Scientist: A lone tryptophan sits among the strands of this binding site, on a surface-adhesin protein E-like domain-containing protein from Brevundimonas. The target sequence, possibly a single domain, is: MLAILLAAALQTTAPQPDDHDLVLSSVGRFAVFADRTSLERDGEMVTIRALQVVEPGFEAGGRAYAGGWSNWRFDCAARTGDRLDFASLAEDGTEGPATPDSTPPAPVSPGGDMGDLFDIACAGARSEAETVTSVTAAVSRGRALLAELDGPGPTD

The starting minibinder, 64 residues long, is: QRKYRRYRKEARLARKMFRKLARLAKELLEGAKDEEEQEEIIIVVIQILFYFFFSDDDDFRRRR

In silico complex, binder last:
């Protein structure tokens, strides 16, 4: 009884025009987008969500996923990062529940996915950084970038 | 540019392992009693894999 009503039939489930500000952070194992609309700052502490987009055809437990949301807290002075929670992003765009992460804070090395995200959260994105305004656009763009990474190198 | 080509190869290998580990998680479901337990197991597995493969250094972007 309640499951159908709780499926949020109250809301228009059609995609809303998004006001996300998703900045491309890195492309490698994932295409990572930092969600600047989620950024919250309290002194030296910054929290920000990052969308990790996976290549097409990723399955776990017989389910297809487009990626996942990682909610990060960075100490910009101490240079540590702590993933607060994680929520899956299904192929159809459905977000799973946010599950708290018990992993302790760890130092943020220069470079890598975490280092690139840290720089955006603590110092801001470069002025020419690529951005998209919706999760659907991030998944599509991220997958295109992952496919390009697998192909022949770019010609300068 | 050699650094970029090395990075690409190492990233591709990591993505292949990520996919392989996610598929192998299906075998862990053989012990699950029902679909709800399977879902809980998968949620934990992908949460761990997405953390583990989120790089915290630049090894894949460097030459040897």
């Amino acid at each position: 009884m309640l499951a159908i009503l709780l499926a949020a039939a109250l809301q228009t489930t059609a995609p809303q025009p998004d006001d996300h500000d998703l900045v491309l952070s890195s492309v490698g194992r994932f295409a990572v987008f930092a969600d600047r609309t989620s950024l919250e700052r309290d002194g030296e502490m910054v929290t920000i969500r990052a969308l990790q987009v996976v290549e097409p055809g990723f399955e776990a437990g017989g389910r297809a996923y487009a990626g996942g949301w990682s909610n990060w807290r960075f100490d910009c002075a101490a240079r540590t990062g702590d993933r607060l929670d994680f929520a899956s992003l299904a192929e159809d765009g459905t977000e799973g529940p946010a599950t708290p992460d018990s992993t302790p804070p760890a130092p943020v090395s220069p470079g890598g996915d975490m280092g690139d995200l840290f720089d955006i959260a603590c110092a801001g994105a470069r002025s020419e950084a690529e951005t998209v305004t919706s999760v659907t656009a991030a998944v599509s763009r991220g997958r295109a970038l992952l496919a390009e990474l697998d192909g022949p190198g770019p010609t300068d | 540019q050699r650094k970029y080509r090395r990075y690409r190869k190492e990233a591709r290998l990591a993505r292949k392992m990520f996919r392989k580990l996610a598929r192998l998680a299906k075998e862990l479901l053989e012990g699950a009693k029902d679909e709800e337990e399977q879902e809980e197991i998968i949620i934990v597995v992908i949460q761990i894999l997405f953390y583990f493969f989120f790089s915290d250094d630049d090894d894949f972007r460097r030459r040897r």

Colleague: None of these binders has been made or assayed, so structures and outcomes alike are predictions. The starting design meets the target with two helices and the loop after the second. Each variant mutates the running best, which at first is this design.

Scientist: Is the Arg8Gln+Phe53Leu variant a stronger binder than the start?

Colleague: No, it's predicted to be far weaker. In the binder's first helix, Arg8 rests against target Leu149 and hydrogen-bonds to its backbone. In the second, Phe53 lies against target Phe30 and bonds through its backbone to target Arg29. The variant can't be placed reliably, so neither mutation can be singled out.

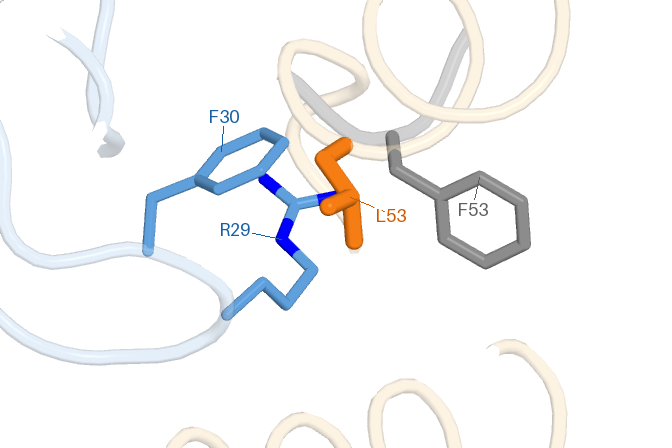
Phe53Leu, with the old side chain gray, the new one orange, and target Arg29 and Phe30 blue. Dashes in these pictures mark polar contacts in a single prediction; the discussion ignores those that don't recur across predictions.

Scientist: Is binding better after Arg8Glu+Phe52Trp, or not?

Colleague: Not better; the prediction is much worse, with no dependable binding arrangement. Binder Phe52 only grazes target Arg29, and tryptophan adds bulk there. Glutamate reverses the charge at position 8, near target Glu148 and Asp150, so repulsion is one possible cause.

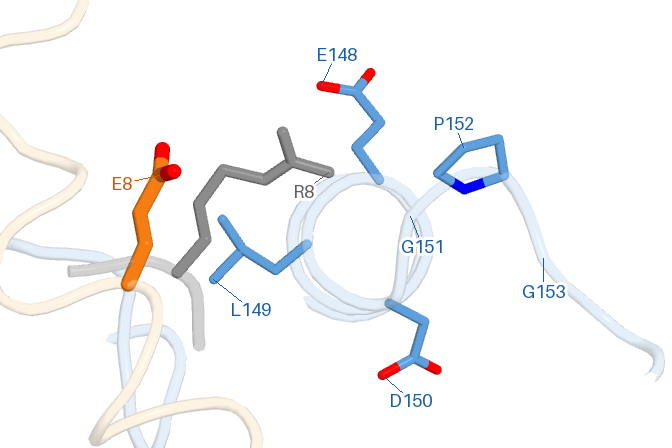
Arg8Glu beside the target stretch from Glu148 to Gly153.

Scientist: Would Arg12Met+Arg19Leu+Asp58Gln be a step backward?

Colleague: Yes, predicted binding worsens. Binder Met12 still touches target Asp150 but can't keep arginine's salt bridge, and Leu19 gives up the bridge to target Glu55. In the binder's loop, position 58 lets go of target Gly111. Losing two charge pairs seems the likeliest cost.

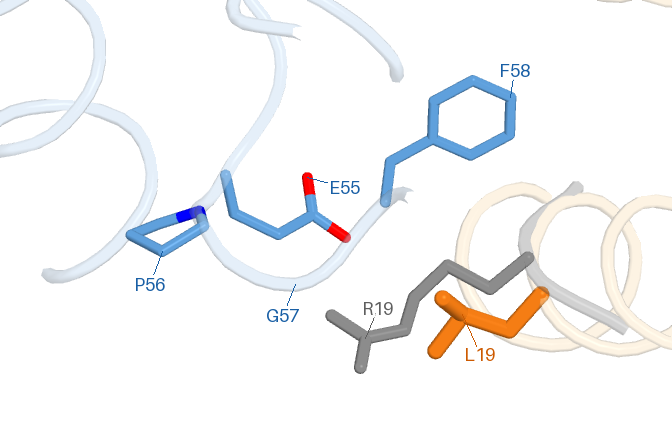
Arg19Leu with target Glu55, Pro56, Gly57 and Phe58.

Scientist: Would Gln47Ser+Ser55Thr be a gain or a loss?

Colleague: A large predicted loss. Binder Gln47 reaches from the second helix to target Phe86 and Thr99, while Ser55 in the loop pairs backbone to backbone with target Asp113 and Met114. Serine shortens that reach and threonine's methyl might crowd the pairing, but the modelled complex is too uncertain to tell.

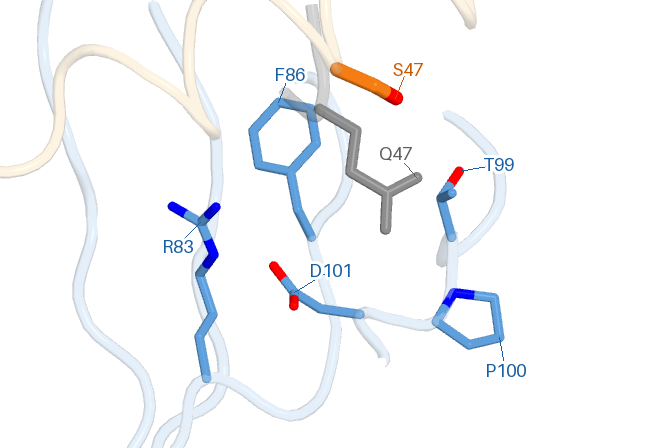
Gln47Ser with target Arg83, Phe86, Thr99 and Pro100.

Scientist: Would swapping the running best for Ala11Asp+Arg15Asp+Phe18Leu improve our hit?

Colleague: No, it's a major computed setback. Binder Arg15 bridges target Glu55 and Asp150, whose charges would repel an aspartate. Binder Phe18 nestles against target Phe30, Val54 and Phe58, whereas leucine holds no lasting contact. The binder shifts, and a new salt bridge from its Asp11 to target Arg29 apparently can't compensate.

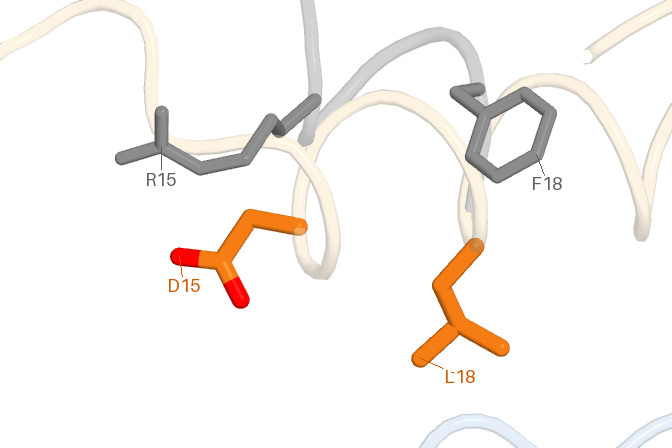
Arg15Asp+Phe18Leu, with the old binder laid onto the new pose and no target residue near enough to draw.

Scientist: Is Gln1Gly+Ile43Glu+Gln47Ser a stronger binder than the running best?

Colleague: Yes, it's predicted stronger, and all three mutations carry forward. Binder Ile43 only skims target Thr99, but glutamate hydrogen-bonds to target Ser88 and touches Pro97. Binder Ser47 leaves target Thr99 and Pro100, keeps Phe86, and adds a side-chain bond to Arg83. Position 1 stays unengaged. The new polar bonds may explain the gain, and since Ser47 is tolerated here, suspicion for the earlier loss moves toward Ser55Thr.

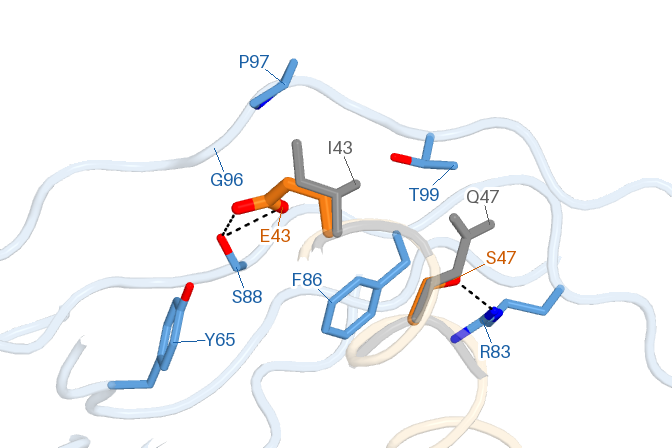
Ile43Glu+Gln47Ser with target Arg83, Phe86, Ser88 and Pro97.

Scientist: Is binding better after Glu39Phe+Phe50Ile?

Colleague: No, it's expected to be far worse, with no trustworthy placement. Binder Glu39 forms a salt bridge with target Arg63, which phenylalanine can't do. Binder Phe50 fills a pocket of target Phe30, Gln52, Val54, Phe58, Gly67, Gly68 and Phe86. A branched isoleucine probably fits there less well than a flat ring.

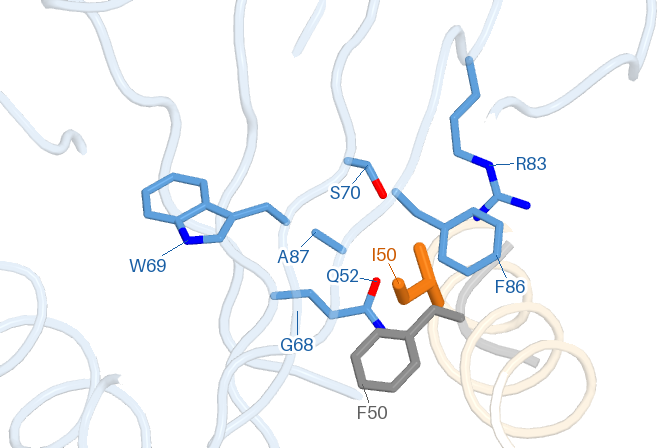
Phe50Ile with target Gln52, Gly68, Arg83 and Phe86.

Scientist: Would Phe18Ile+Phe50His+Asp56Arg set this binder back?

Colleague: Yes, predicted binding falls sharply. Binder Phe18 and Phe50 share target Phe30, Val54 and Phe58, and this variant removes one ring and makes the other polar. It also reverses the charge of binder Asp56, which bonds to the backbone of target Ser109. No convincing complex emerges to separate those effects.

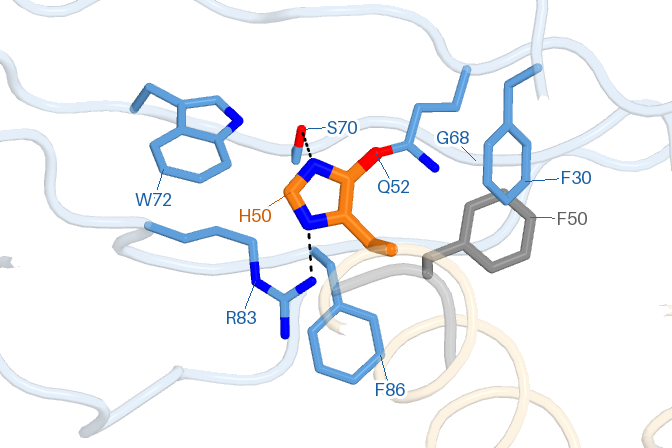
Phe50His with target Phe30, Gln52, Trp72 and Phe86.

Scientist: Is Lys3Ala+Ile46Leu a gain or a loss for binding?

Colleague: A predicted gain, and it becomes the running best. Position 3 has no stable target contact either way. In the second helix, Leu46 keeps isoleucine's contacts with target Ala60, Tyr65 and Phe86 and adds Phe58. Binder Glu43 also gains a bond to the backbone of target Ser88. Branching farther from the backbone may help leucine fit this aromatic patch, though that mutation isn't isolated.

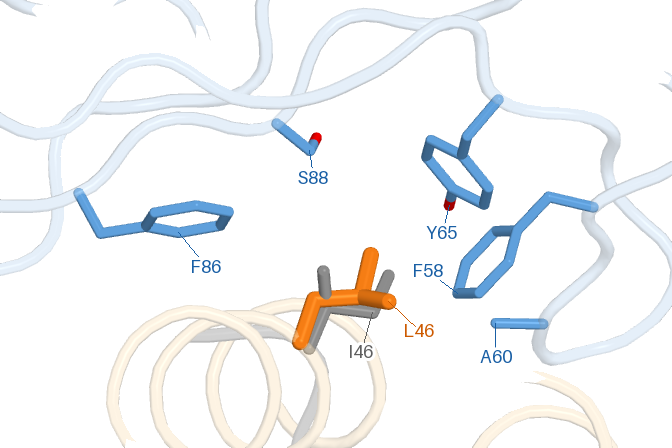
Ile46Leu with target Phe58, Ala60, Tyr65 and Phe86.

Scientist: Would switching to Arg6Tyr+Leu29Ile improve our hit?

Colleague: No, it's computed as a lateral change, so the running best stays. Binder Tyr6 reaches target Leu149, where arginine has no regular partner, and Ile29 sits more snugly than leucine on target Gly61. Binder Glu35 also gains a salt bridge to target Arg63. Extra contacts evidently don't guarantee a better prediction.

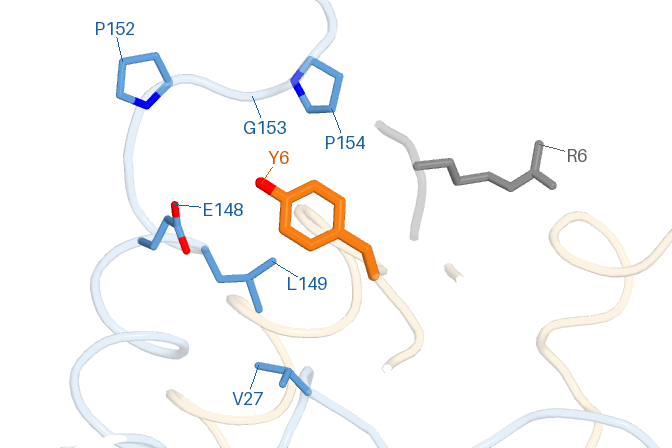
Arg6Tyr with target Val27, Glu148 and Leu149, the old binder overlaid on the new pose.

Scientist: Does Tyr4Leu+Ala11Val+Ala22Ile bind more strongly than the running best?

Colleague: No, it's modelled as far weaker. Binder position 4 loses target Leu149, although Val11 picks that residue up and Ile22 adds target Ala60 to its Phe58 contact. Binder Arg15 loses its salt bridge to target Asp150. Replacing small alanines may disturb how the first helix sits, but the missing tyrosine could matter too.

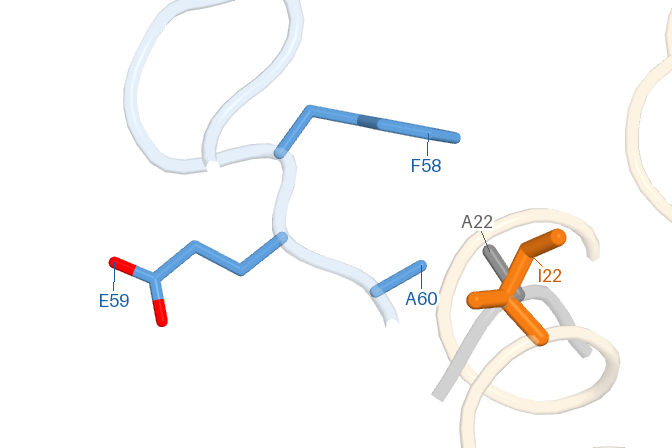
Ala22Ile with target Phe58, Glu59 and Ala60.

Scientist: Is binding better after Ala14Leu+Ala22Met, or not?

Colleague: Not better; the prediction is about unchanged, and neither mutation is kept. Position 14 trades target Arg29 for Phe30 and Phe58, and position 22 trades target Phe58 for Ala60. The binder moves, gaining contacts near its N-terminus while its Arg8 releases target Leu149. The exchanges seem to cancel.

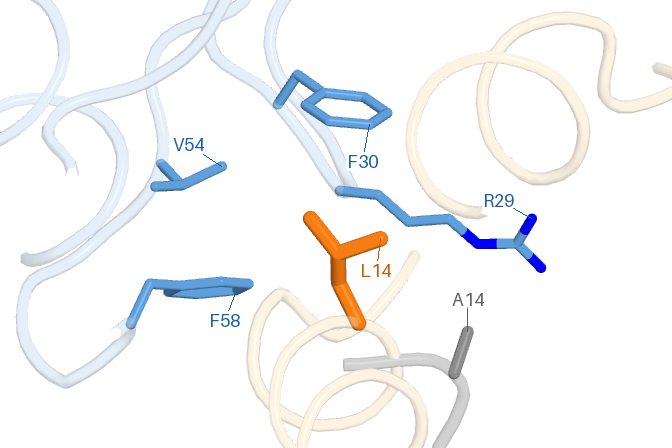
Ala14Leu with target Arg29, Phe30, Val54 and Phe58, the old binder overlaid on the new pose.

Scientist: Would Ala22Leu+Phe54Arg be a step backward?

Colleague: Yes, a big one in predicted binding. Phe54, in the binder's loop, occupies a mostly hydrophobic pocket formed by the target's tryptophan Trp72 with Val32, Gln52, Asp113, Met114 and Leu117. Arginine merely brushes target Arg29, and the binder is displaced. Position 22 still meets target Phe58, so I suspect the lost ring, since a charge is costly to bury in its place.

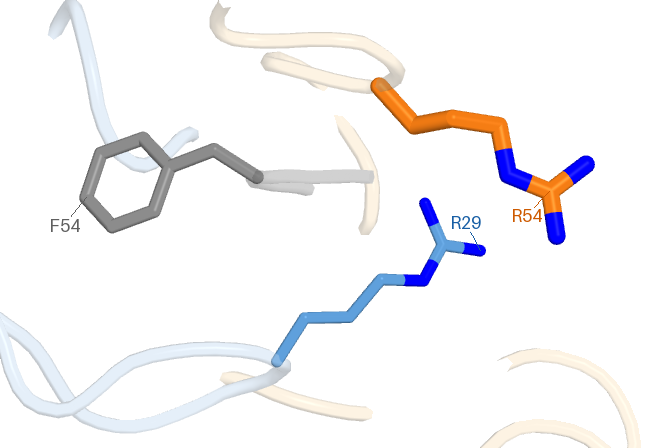
Phe54Arg with target Arg29, the old binder overlaid on the new pose.

Scientist: Would Glu43Gln+Phe53Val be a gain or a loss?

Colleague: A computed loss. Binder Gln43 keeps the bond to the side chain of target Ser88 but loses the one to its backbone, perhaps because an amide has one accepting oxygen where glutamate has two. Binder Val53 retains target Arg29 and Phe30 but offers no ring. The first helix also sheds some packing, and either mutation could be responsible.

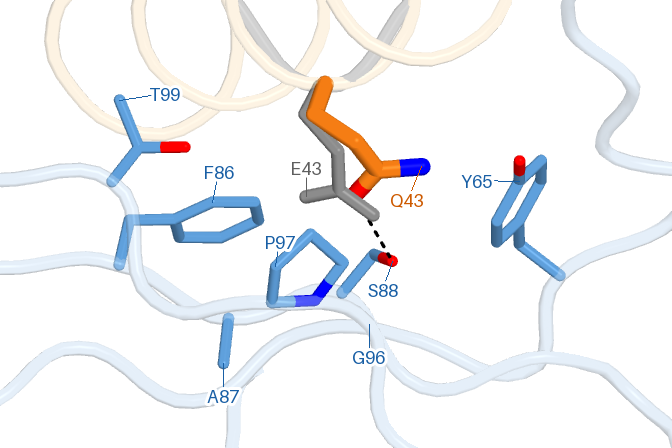
Glu43Gln with target Tyr65, Ser88, Gly96 and Pro97.

Scientist: Would trading the running best for Phe54Lys+Ser55Asn improve our hit?

Colleague: No, it's a severe predicted setback. Binder Lys54 leaves the pocket, and Asn55 touches target Gly112 in place of serine's hydrogen bonds to target Asp113 and Met114. Binder Phe52 moves onto target Trp72 without rescuing things. Again a positive charge looks unsuitable at position 54, though the lost bonds could matter as much.

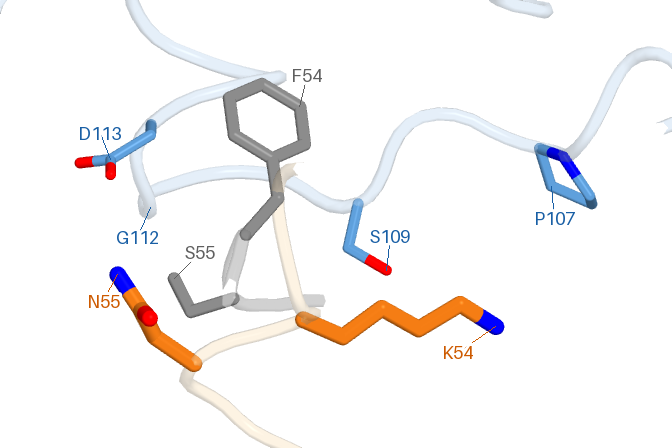
Phe54Lys+Ser55Asn with target Ser109, Gly112 and Asp113, the old binder overlaid on the new pose.

Scientist: Is the Phe50Lys+Asp58His variant a stronger binder?

Colleague: No, it's expected to be much weaker. Binder Lys50 abandons most of the phenylalanine's pocket, lying along target Arg83 and Phe86 and pairing with Asp101. The binder shifts and its Glu43 loses both bonds to target Ser88. Position 58 hardly engages either way. A salt bridge seems a poor exchange for the buried ring.

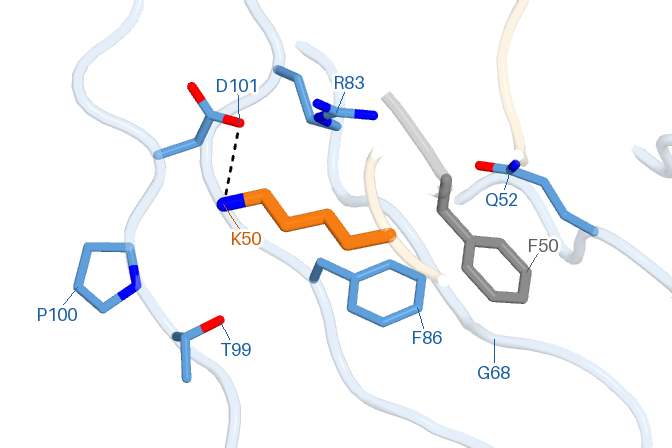
Phe50Lys with target Gln52, Arg83, Phe86 and Asp101.

Scientist: Is binding better after Tyr4Asn+Phe50Tyr+Phe52Trp?

Colleague: No, it's predicted to be far worse. Binder Tyr50 stays in the pocket but loses target Phe58 and the backbone's bond to target Gln52, so its hydroxyl may be hard to accommodate. Blame is uncertain, because binder Asn4 loses target Leu149, and Trp52, still only skimming target Arg29, also appears in an earlier losing variant.

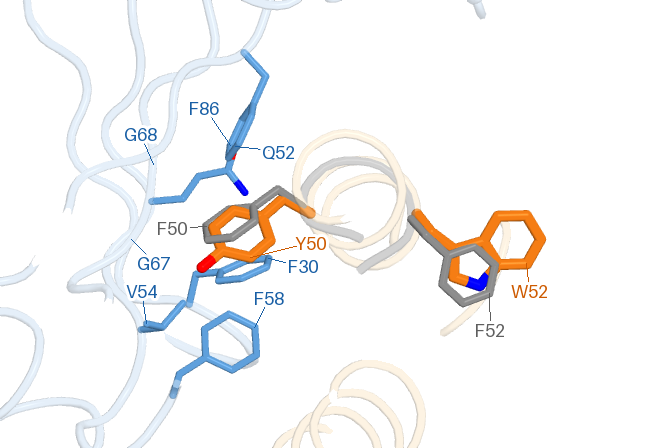
Phe50Tyr+Phe52Trp with target Phe30, Gln52, Phe58 and Phe86.

Scientist: Would Phe18Met+Tyr51Asp be a step backward?

Colleague: No, it's a predicted step forward, and both mutations are kept. Binder Met18 holds target Phe30 and Phe58 but drops Val54. Binder Asp51 stays against target Arg83, loses Trp72, and comes close to the like charge of Asp101. Arg83's positive charge might welcome an aspartate, but the contacts don't really explain this gain.

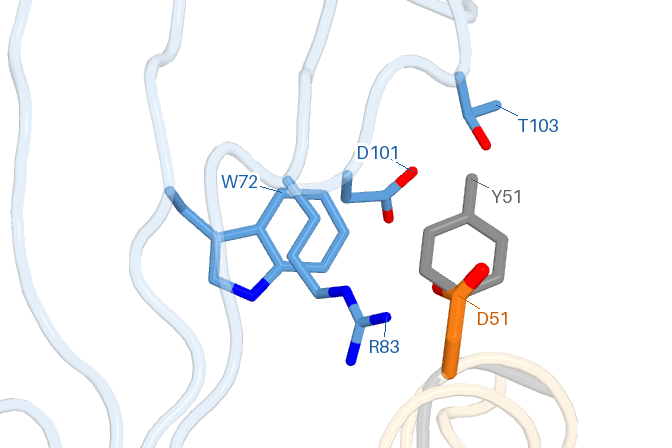
Tyr51Asp with target Trp72, Arg83, Asp101 and Thr103.

Scientist: Would Arg2Gly+Ala11Ser be a gain or a loss?

Colleague: Neither one in the prediction, so the running best stands. Binder position 2 has no lasting contact before or after, and Ser11 rests on target Gly28 as alanine does. Serine is presumably small enough for the same space.

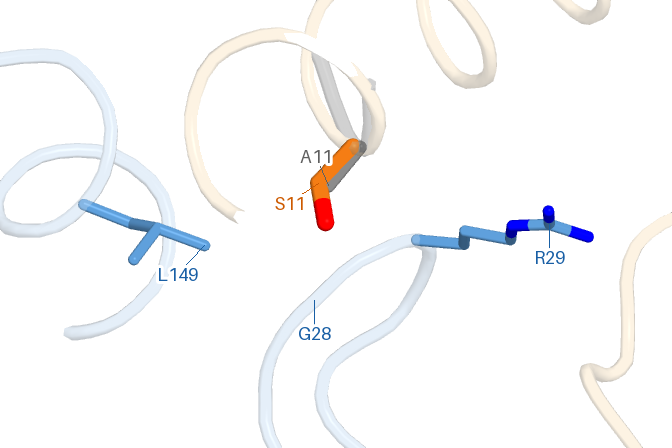
Ala11Ser with target Gly28, Arg29 and Leu149.

Scientist: Which design is best overall?

Colleague: The one carrying Gln1Gly+Lys3Ala+Phe18Met+Ile43Glu+Ile46Leu+Gln47Ser+Tyr51Asp. It's predicted to bind far better than the start, with a confidently modelled interface. Its sequence is: GRAYRRYRKEARLARKMMRKLARLAKELLEGAKDEEEQEEIIEVVLSILFDFFFSDDDDFRRRR

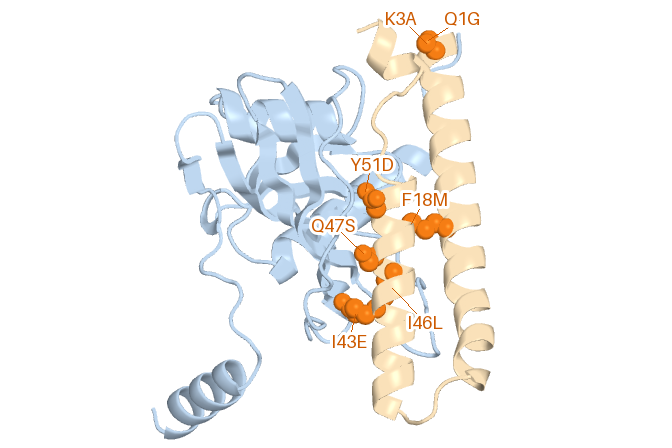
The whole final complex, target pale blue and binder pale orange, with side chains that differ from the start as orange spheres.

Scientist: So what does this target want from a binder?

Colleague: The predictions favor two phenylalanine anchors: binder Phe50 in the pocket lined by target Phe30 and Phe86, and binder Phe54 against target Trp72 and Met114. Around them they favor hydrophobic side chains, with binder Met18, Leu46 and Phe53 covering the target's aromatic patch.

Among polar contacts, they favor binder Glu43 bonding to target Ser88, a serine at 47 for target Arg83, and another at 55 for target Asp113 and Met114. The first helix does best with Tyr4 and Arg8 on target Leu149, a small residue at 11 over target Gly28, and arginines at 12, 15 and 19 facing target Glu55 and Asp150.

They disfavor charging or otherwise replacing either anchor, removing those arginines, and enlarging binder Phe52 or Ser55. Because every variant combines mutations, each preference at a single position remains an inference.